Client: The target is D-alanyl-D-alanine dipeptidase from Enterococcus faecium: MEIGFTFLDEIVHGVRWDAKYATWDNFTGKPVDGYEVNRIVGTYELAESLLKAKELAATQGYGLLLWDGYRPKRAVNCFMQWAAQPENNLTKESYYPNIDRTEMISKGYVASKSSHSRGSAIDLTLYRLDTGELVPMGSRFDFMDERSHHAANGISCNEAQNRRRLRSIMENSGFEAYSLEWWHYVLRDEPYPNSYFDFPVK

The starting design is a 93-residue minibinder: RELKSPEDYDDPREAYLEYKENGSEEELADYFVDQIYEVFGTNEAVLAFLEFQLELLLEKMEKNGPTPDQIENAEFIEKIIERVEERLAEEAQ

Modelled complex:
Amino acid sequence: MEIGFTFLDEIVHGVRWDAKYATWDNFTGKPVDGYEVNRIVGTYELAESLLKAKELAATQGYGLLLWDGYRPKRAVNCFMQWAAQPENNLTKESYYPNIDRTEMISKGYVASKSSHSRGSAIDLTLYRLDTGELVPMGSRFDFMDERSHHAANGISCNEAQNRRRLRSIMENSGFEAYSLEWWHYVLRDEPYPNSYFDFPVK
Amino acid sequence: RELKSPEDYDDPREAYLEYKENGSEEELADYFVDQIYEVFGTNEAVLAFLEFQLELLLEKMEKNGPTPDQIENAEFIEKIIERVEERLAEEAQ
Repeated sequence: MEIGFTFLDEIVHGVRWDAKYATWDNFTGKPVDGYEVNRIVGTYELAESLLKAKELAATQGYGLLLWDGYRPKRAVNCFMQWAAQPENNLTKESYYPNIDRTEMISKGYVASKSSHSRGSAIDLTLYRLDTGELVPMGSRFDFMDERSHHAANGISCNEAQNRRRLRSIMENSGFEAYSLEWWHYVLRDEPYPNSYFDFPVK
Repeated sequence: RELKSPEDYDDPREAYLEYKENGSEEELADYFVDQIYEVFGTNEAVLAFLEFQLELLLEKMEKNGPTPDQIENAEFIEKIIERVEERLAEEAQ
């Protein structure tokens, strides 16, 4: 692991996580290259701001569930290689029902670089502390659709309110939202704003 | 509003959407060519990948279409192929 990076679970005590690209449940349909353990890595600065977000969420009765943080460049290349393969319909209905796989690269759904490879981006959701249940957000993690935009039409008022709640928590903790993905946030003051790393999560 | 260079956007989807609405197809094509080279390496591998993708898309268009989005994507892939062919020609000089 590079200097300046940590497992987020070592700093953000009590946070929940499920590193989706270390599992079979992601849009590629298999564990992604570079994810050798189901743990999430990020910069210390990301971890410190996540701790603030976790504390703020807790005052409102919510916990944080993390899905991805630092993403090795080899994993991003794996996404590009996946997009280059013929459609096999293994994950399409669950993750990209309205996108042709041949359009993934040309329409920017996958690319050779990701902000996650800089170490200070995070994909997450809320869960209710009293029940442990995930908060309904209107689409699943990595659902590649306009439905996943912050301004999406066709989600319920409750789902829209929940997205705004996550956004308020994150923006008040030093993060910036990405309008096209309700789960994705980047630290405003990244320590490595121009570096894309390629060490494995292990 | 003012467009950034495509690689200066936080996310390639954002770059695509901004350039589709307000930008230069040439700059977007150059950006996607650069990304493809970063992954596939040689001119020959990049061209083979693009030609295979175009073949799959045209096959789908013949079977089910074409839709306006499929036509637009096919035209974009063809433009990218043209850029790779230009790079090959420049490399041979």

Where does it sit?

Consultant: Across the target's D100 to S115 stretch, flanked by the M80 to P86 patch and the region around Y178. All structures and binding effects here come from computational prediction, not laboratory measurement. Each step is compared with the parent, the best design so far.

Client: The first step combines D11S, R13H and P66A. Binder D11 hydrogen-bonds to target Y178, binder R13 lies against target G108, Y109 and L180, and P66 has no stable contact. I claim variant and parent bind about equally. True or false?

Consultant: True, as predicted, so the parent stays. S11 keeps the bond to Y178, and H13 retains arginine's backbone bond to G108 while hydrogen-bonding to target K107 and Y109. Both seem adequate stand-ins.

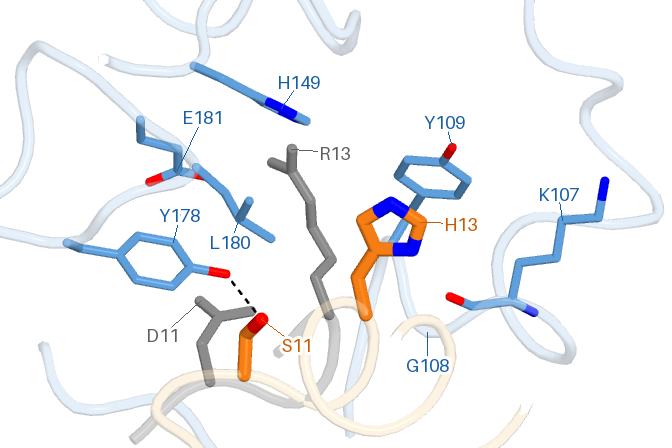
R13H and D11S, with old side chains gray, new ones orange, and target residues, including G108, Y109 and Y178, blue. Here and below, any dashes link polar atoms that lie close in one sampled model; the description keeps to bonds found in a majority of the models.

Client: D11I and R13L change those same sites, along with V39L, where valine touches target M80. Does this improve or worsen binding?

Consultant: It greatly worsens predicted binding. No reliable pose emerges, so new contacts can't be read. Losing polar groups at 11 and 13 may hurt, but no substitution can be singled out.

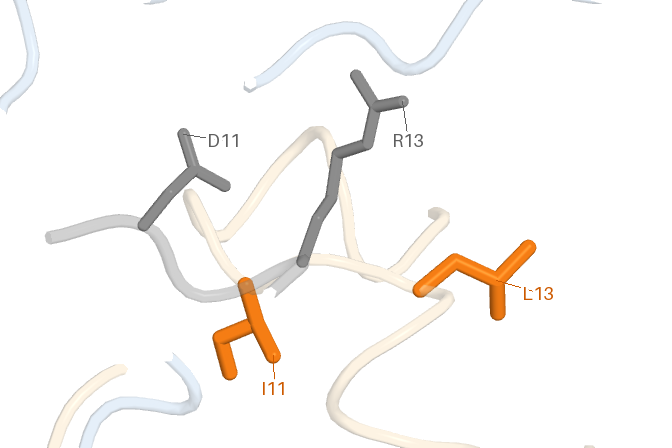
R13L and D11I, with the parent overlaid on the variant's pose.

Client: Binder L57 has no lasting target contact, and N73 grazes target E103 and S106. True or false: L57Q with N73Q changes binding very little.

Consultant: False; modelled binding deteriorates. Q57 hydrogen-bonds to E103 and Q73 to S106, but contacts with target A84, P86 and G108 are lost elsewhere. The new bonds may come at the expense of overall fit.

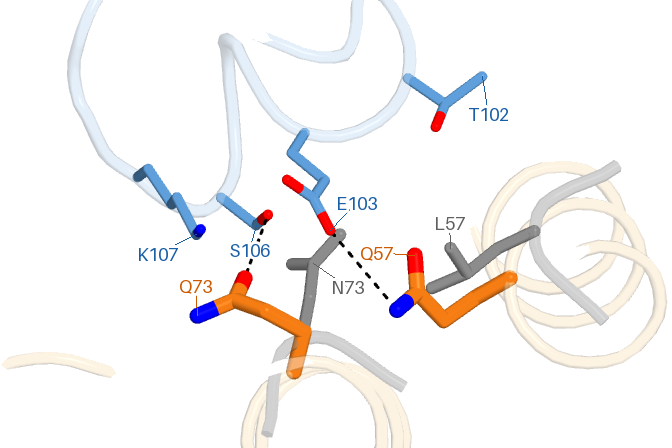
N73Q and L57Q near target T102, E103, S106 and K107.

Client: Binder P12, in helix 1, rests on target G108 and A111. Does P12S weaken the interaction?

Consultant: No, the predicted interaction tightens, and P12S is carried forward. Serine stays against G108 and hydrogen-bonds to its backbone. Proline cannot donate such a bond, which probably explains the gain.

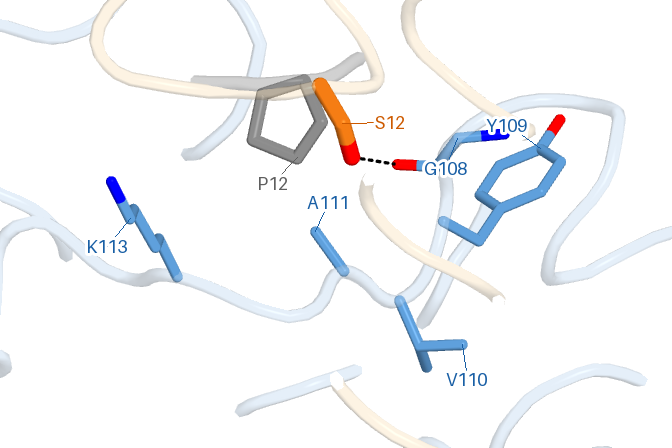
P12S beside target G108, Y109 and A111.

Client: Next come E25K and E38D in helix 2. E25 makes no steady contact, while E38 hydrogen-bonds to target S112. Is it true that variant and parent bind about equally?

Consultant: No, the variant is predicted to bind better, and both substitutions stay. D38 keeps the same hold on S112, K25 still has no partner, and some packing elsewhere disappears. The contacts don't explain this gain.

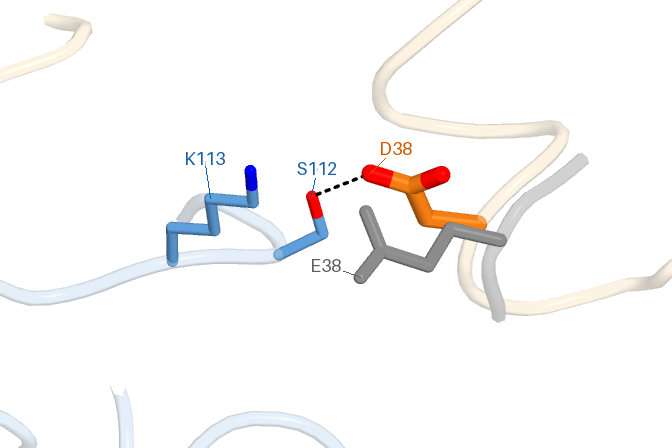
E38D beside target S112 and K113.

Client: Binder Y16, in helix 1, leans on target S106 and K107. Can you tell me whether Y16Q improves or worsens binding?

Consultant: It worsens computed binding sharply, leaving no dependable pose. The broad aromatic ring probably supports this target loop in a way that flexible glutamine cannot.

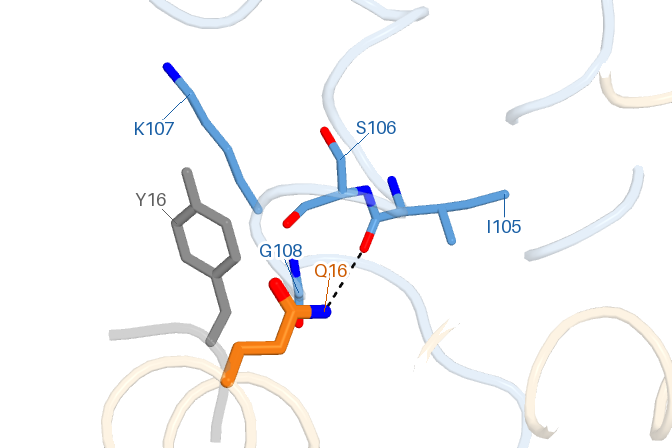
Y16Q with target I105, S106, K107 and G108.

Client: Y16F removes only the hydroxyl from that ring on S106 and K107. True or false: binding changes very little.

Consultant: False; predicted binding declines, though less than with glutamine. F16 touches the same residues, so the hydroxyl appears to matter too, for reasons the contacts don't reveal.

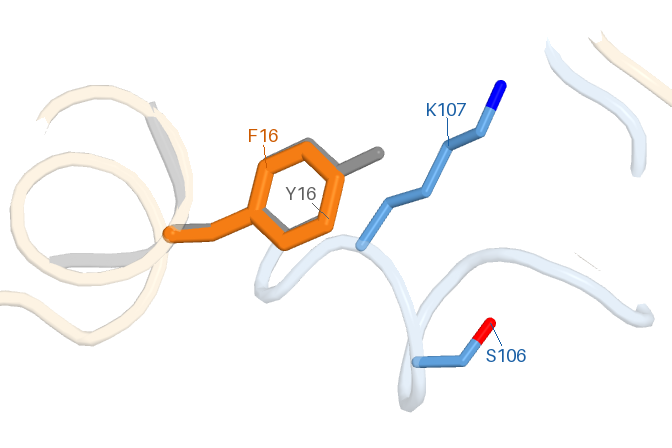
Y16F beside target S106 and K107.

Client: Binder F32 sits against target S106 and G108, and binder Q53 against target T102. Do F32L and Q53H together weaken the interaction?

Consultant: Yes, the modelled interaction weakens. L32 keeps only S106, while H53 adds target A84 and a bond to A83's backbone. Packing on target L180, D100 and K107 is lost elsewhere, suggesting a shifted fit that either substitution could cause.

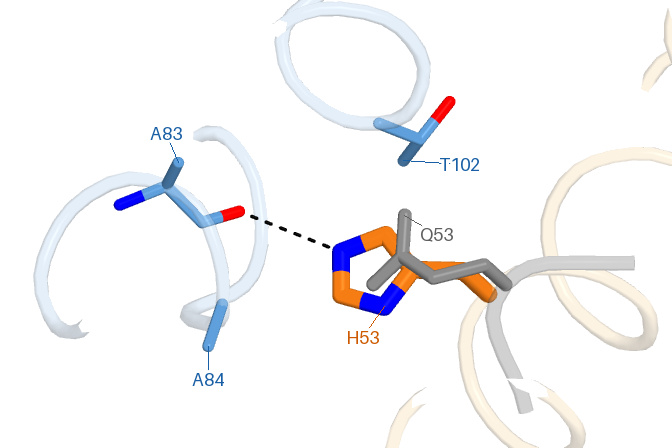
Q53H among target A83, A84 and T102.

Client: F32V alone replaces that helix 2 ring on S106 and G108. My claim is that it binds about as well as the parent. True or false?

Consultant: True in the prediction, and the parent is retained. V32 only brushes target I105 and S106, but contacts appear at target Q81, A84 and P86, perhaps compensating. The ring looks dispensable.

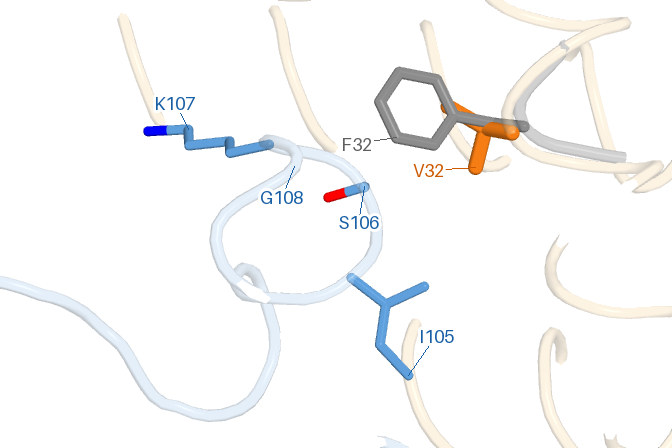
F32V near target I105, S106 and G108.

Client: Now D10E, D11G and F76D. Binder D10 forms a salt bridge with target R118, D11 bonds to target Y178 near the like-charged E181, and F76 skims target S106. Is binding improved or worsened?

Consultant: Greatly improved, by prediction, and this becomes the parent. E10 trades the salt bridge for hydrogen bonds to target S115 and H184, and lies against Y178 and H184. G11 and D76 make little contact, while binder E72 gains a salt bridge to target K107. Longer reach at 10 and less repulsion at 11 may both help, though this step can't divide the credit.

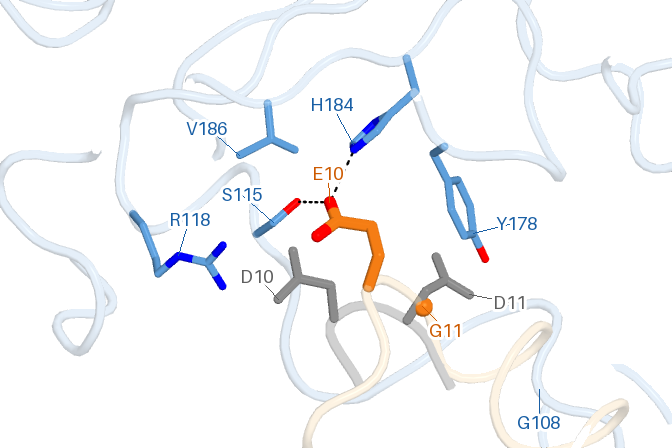
D10E and D11G with target S115, R118, Y178 and H184.

Client: E10D shortens the loop residue holding target S115, Y178 and H184. True or false: this makes very little difference.

Consultant: False; expected binding drops. D10 keeps the hydrogen bonds but stops packing against H184. Glutamate's extra methylene therefore seems to supply part of the previous gain.

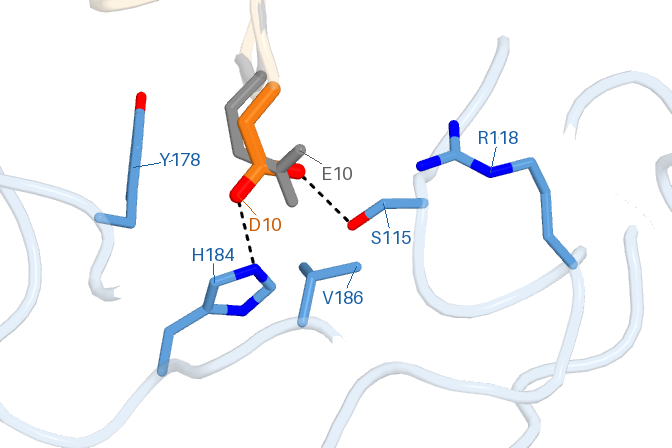
E10D near target S115, Y178 and H184.

Client: Binder N73, in helix 4, now hydrogen-bonds to target T102 and S106 and touches E103. Does N73Q alone weaken the interaction?

Consultant: Yes, it is predicted to. Q73 bonds to T102 and reaches target K107, but gives up S106, and binder E72 stops packing against K107. Both steps containing N73Q lose ground, suggesting the shorter amide fits better.

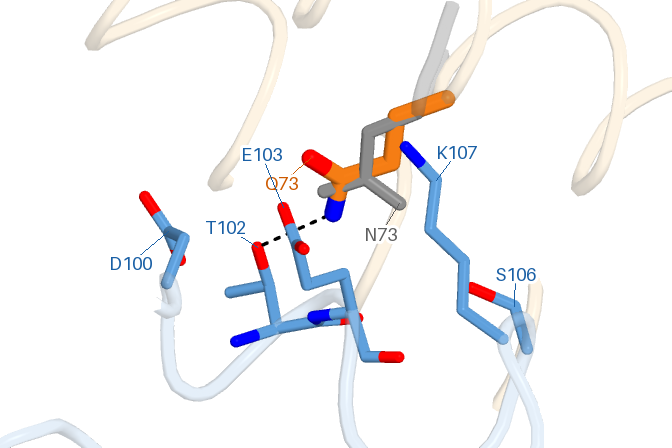
N73Q among target T102, E103, S106 and K107.

Client: E10W replaces the glutamate bonded to target S115 and H184. Suppose I claim it binds about as well as the parent?

Consultant: False; computed binding is far worse. Tryptophan lies against target E176, Y178 and V186 and loses those hydrogen bonds. Bulk apparently cannot replace a carboxylate at this polar spot.

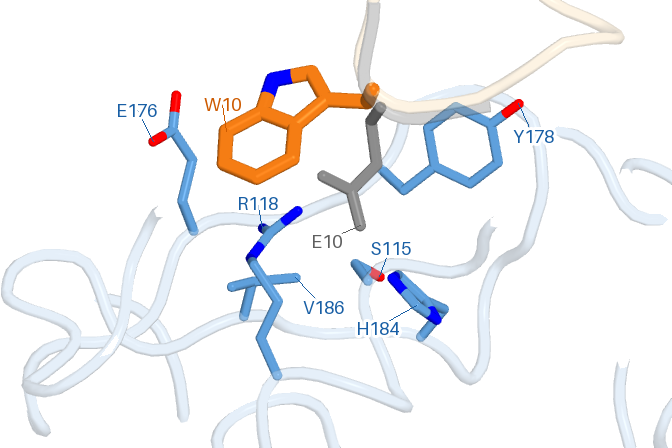
E10W with target S115, E176, Y178, H184 and V186.

Client: Take E10D, G11S and R13S together. E10 holds target S115 and H184, G11 grazes target Y178, and R13 bonds to target K107, G108 and Y109. Does binding improve or worsen?

Consultant: It worsens severely in the prediction, with no trustworthy pose. E10D alone costs less, so the other changes probably add damage, plausibly by removing arginine's long reach across the target loop.

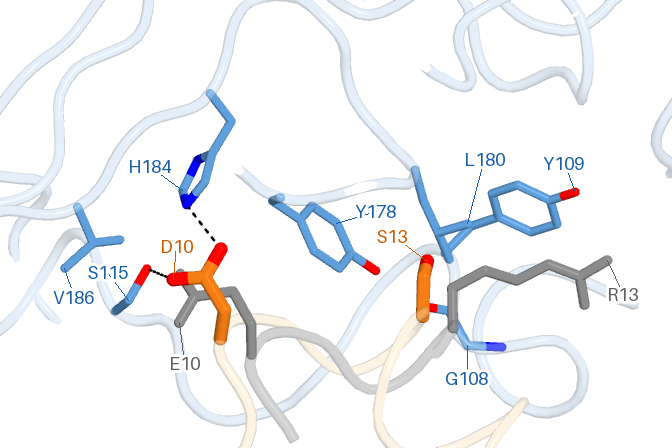
E10D and R13S with target G108, Y109, S115 and H184.

Client: Binder Q35 bonds to target S112's backbone, F49 covers target A84 and I105, and binder I80 touches target S106. True or false: Q35H, F49Y and I80L together change binding very little.

Consultant: False; predicted binding deteriorates greatly, and the pose becomes uncertain. Histidine might lose the backbone bond, or tyrosine might bury a hydroxyl on a nonpolar patch, but the cause is unresolved.

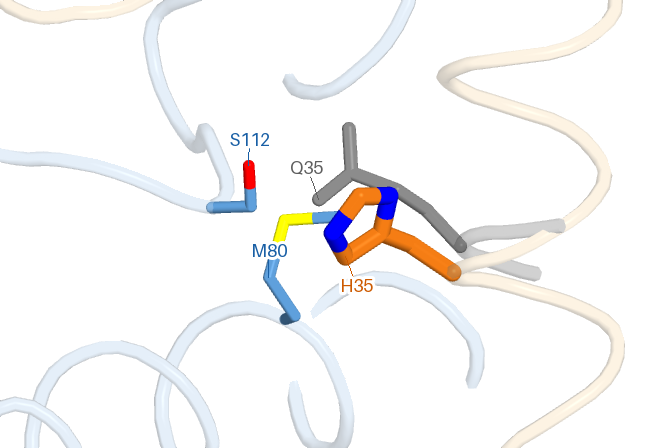
Q35H with target M80 and S112, the parent overlaid on the variant's pose.

Client: Which design is best overall?

Consultant: The one carrying D10E, D11G, P12S, E25K, E38D and F76D, predicted to bind far better than the start: RELKSPEDYEGSREAYLEYKENGSKEELADYFVDQIYDVFGTNEAVLAFLEFQLELLLEKMEKNGPTPDQIENAEDIEKIIERVEERLAEEAQ

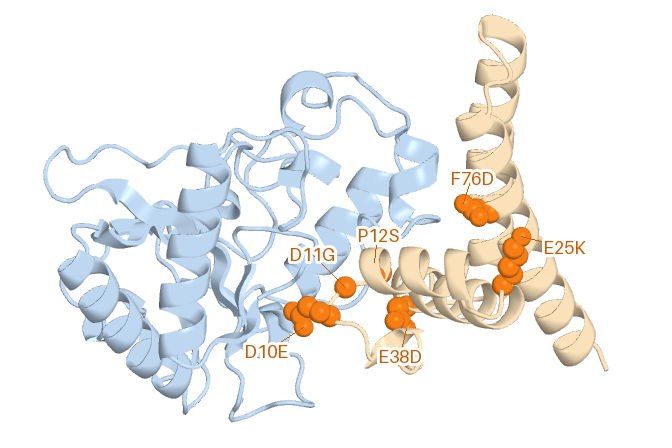
The whole final complex, with the target pale blue, the binder pale orange, and side chains that differ from the start as orange spheres.

Client: So what does this target want from a binder?

Consultant: The predictions favor glutamate at binder position 10, reaching target S115 and H184. Along the target's K107 to Y109 loop, they favor serine at 12 for a bond to the backbone, tyrosine at 16, and arginine at 13, where histidine also seems tolerated. Asparagine at 73 suits target T102 and S106.

Binder V39 and F49 cover nonpolar surface, Q35 and D38 hold target S112, and K60 and E72 pair with target D100 and K107, though none of these is tested alone. Position 32 can be smaller.

The predictions argue against shortening E10 or making it bulky, lengthening N73, or stripping Y16 of its ring or hydroxyl. Combinations that put leucine or serine at 13 also fare badly. A new hydrogen bond seems worthwhile chiefly when the surrounding fit survives.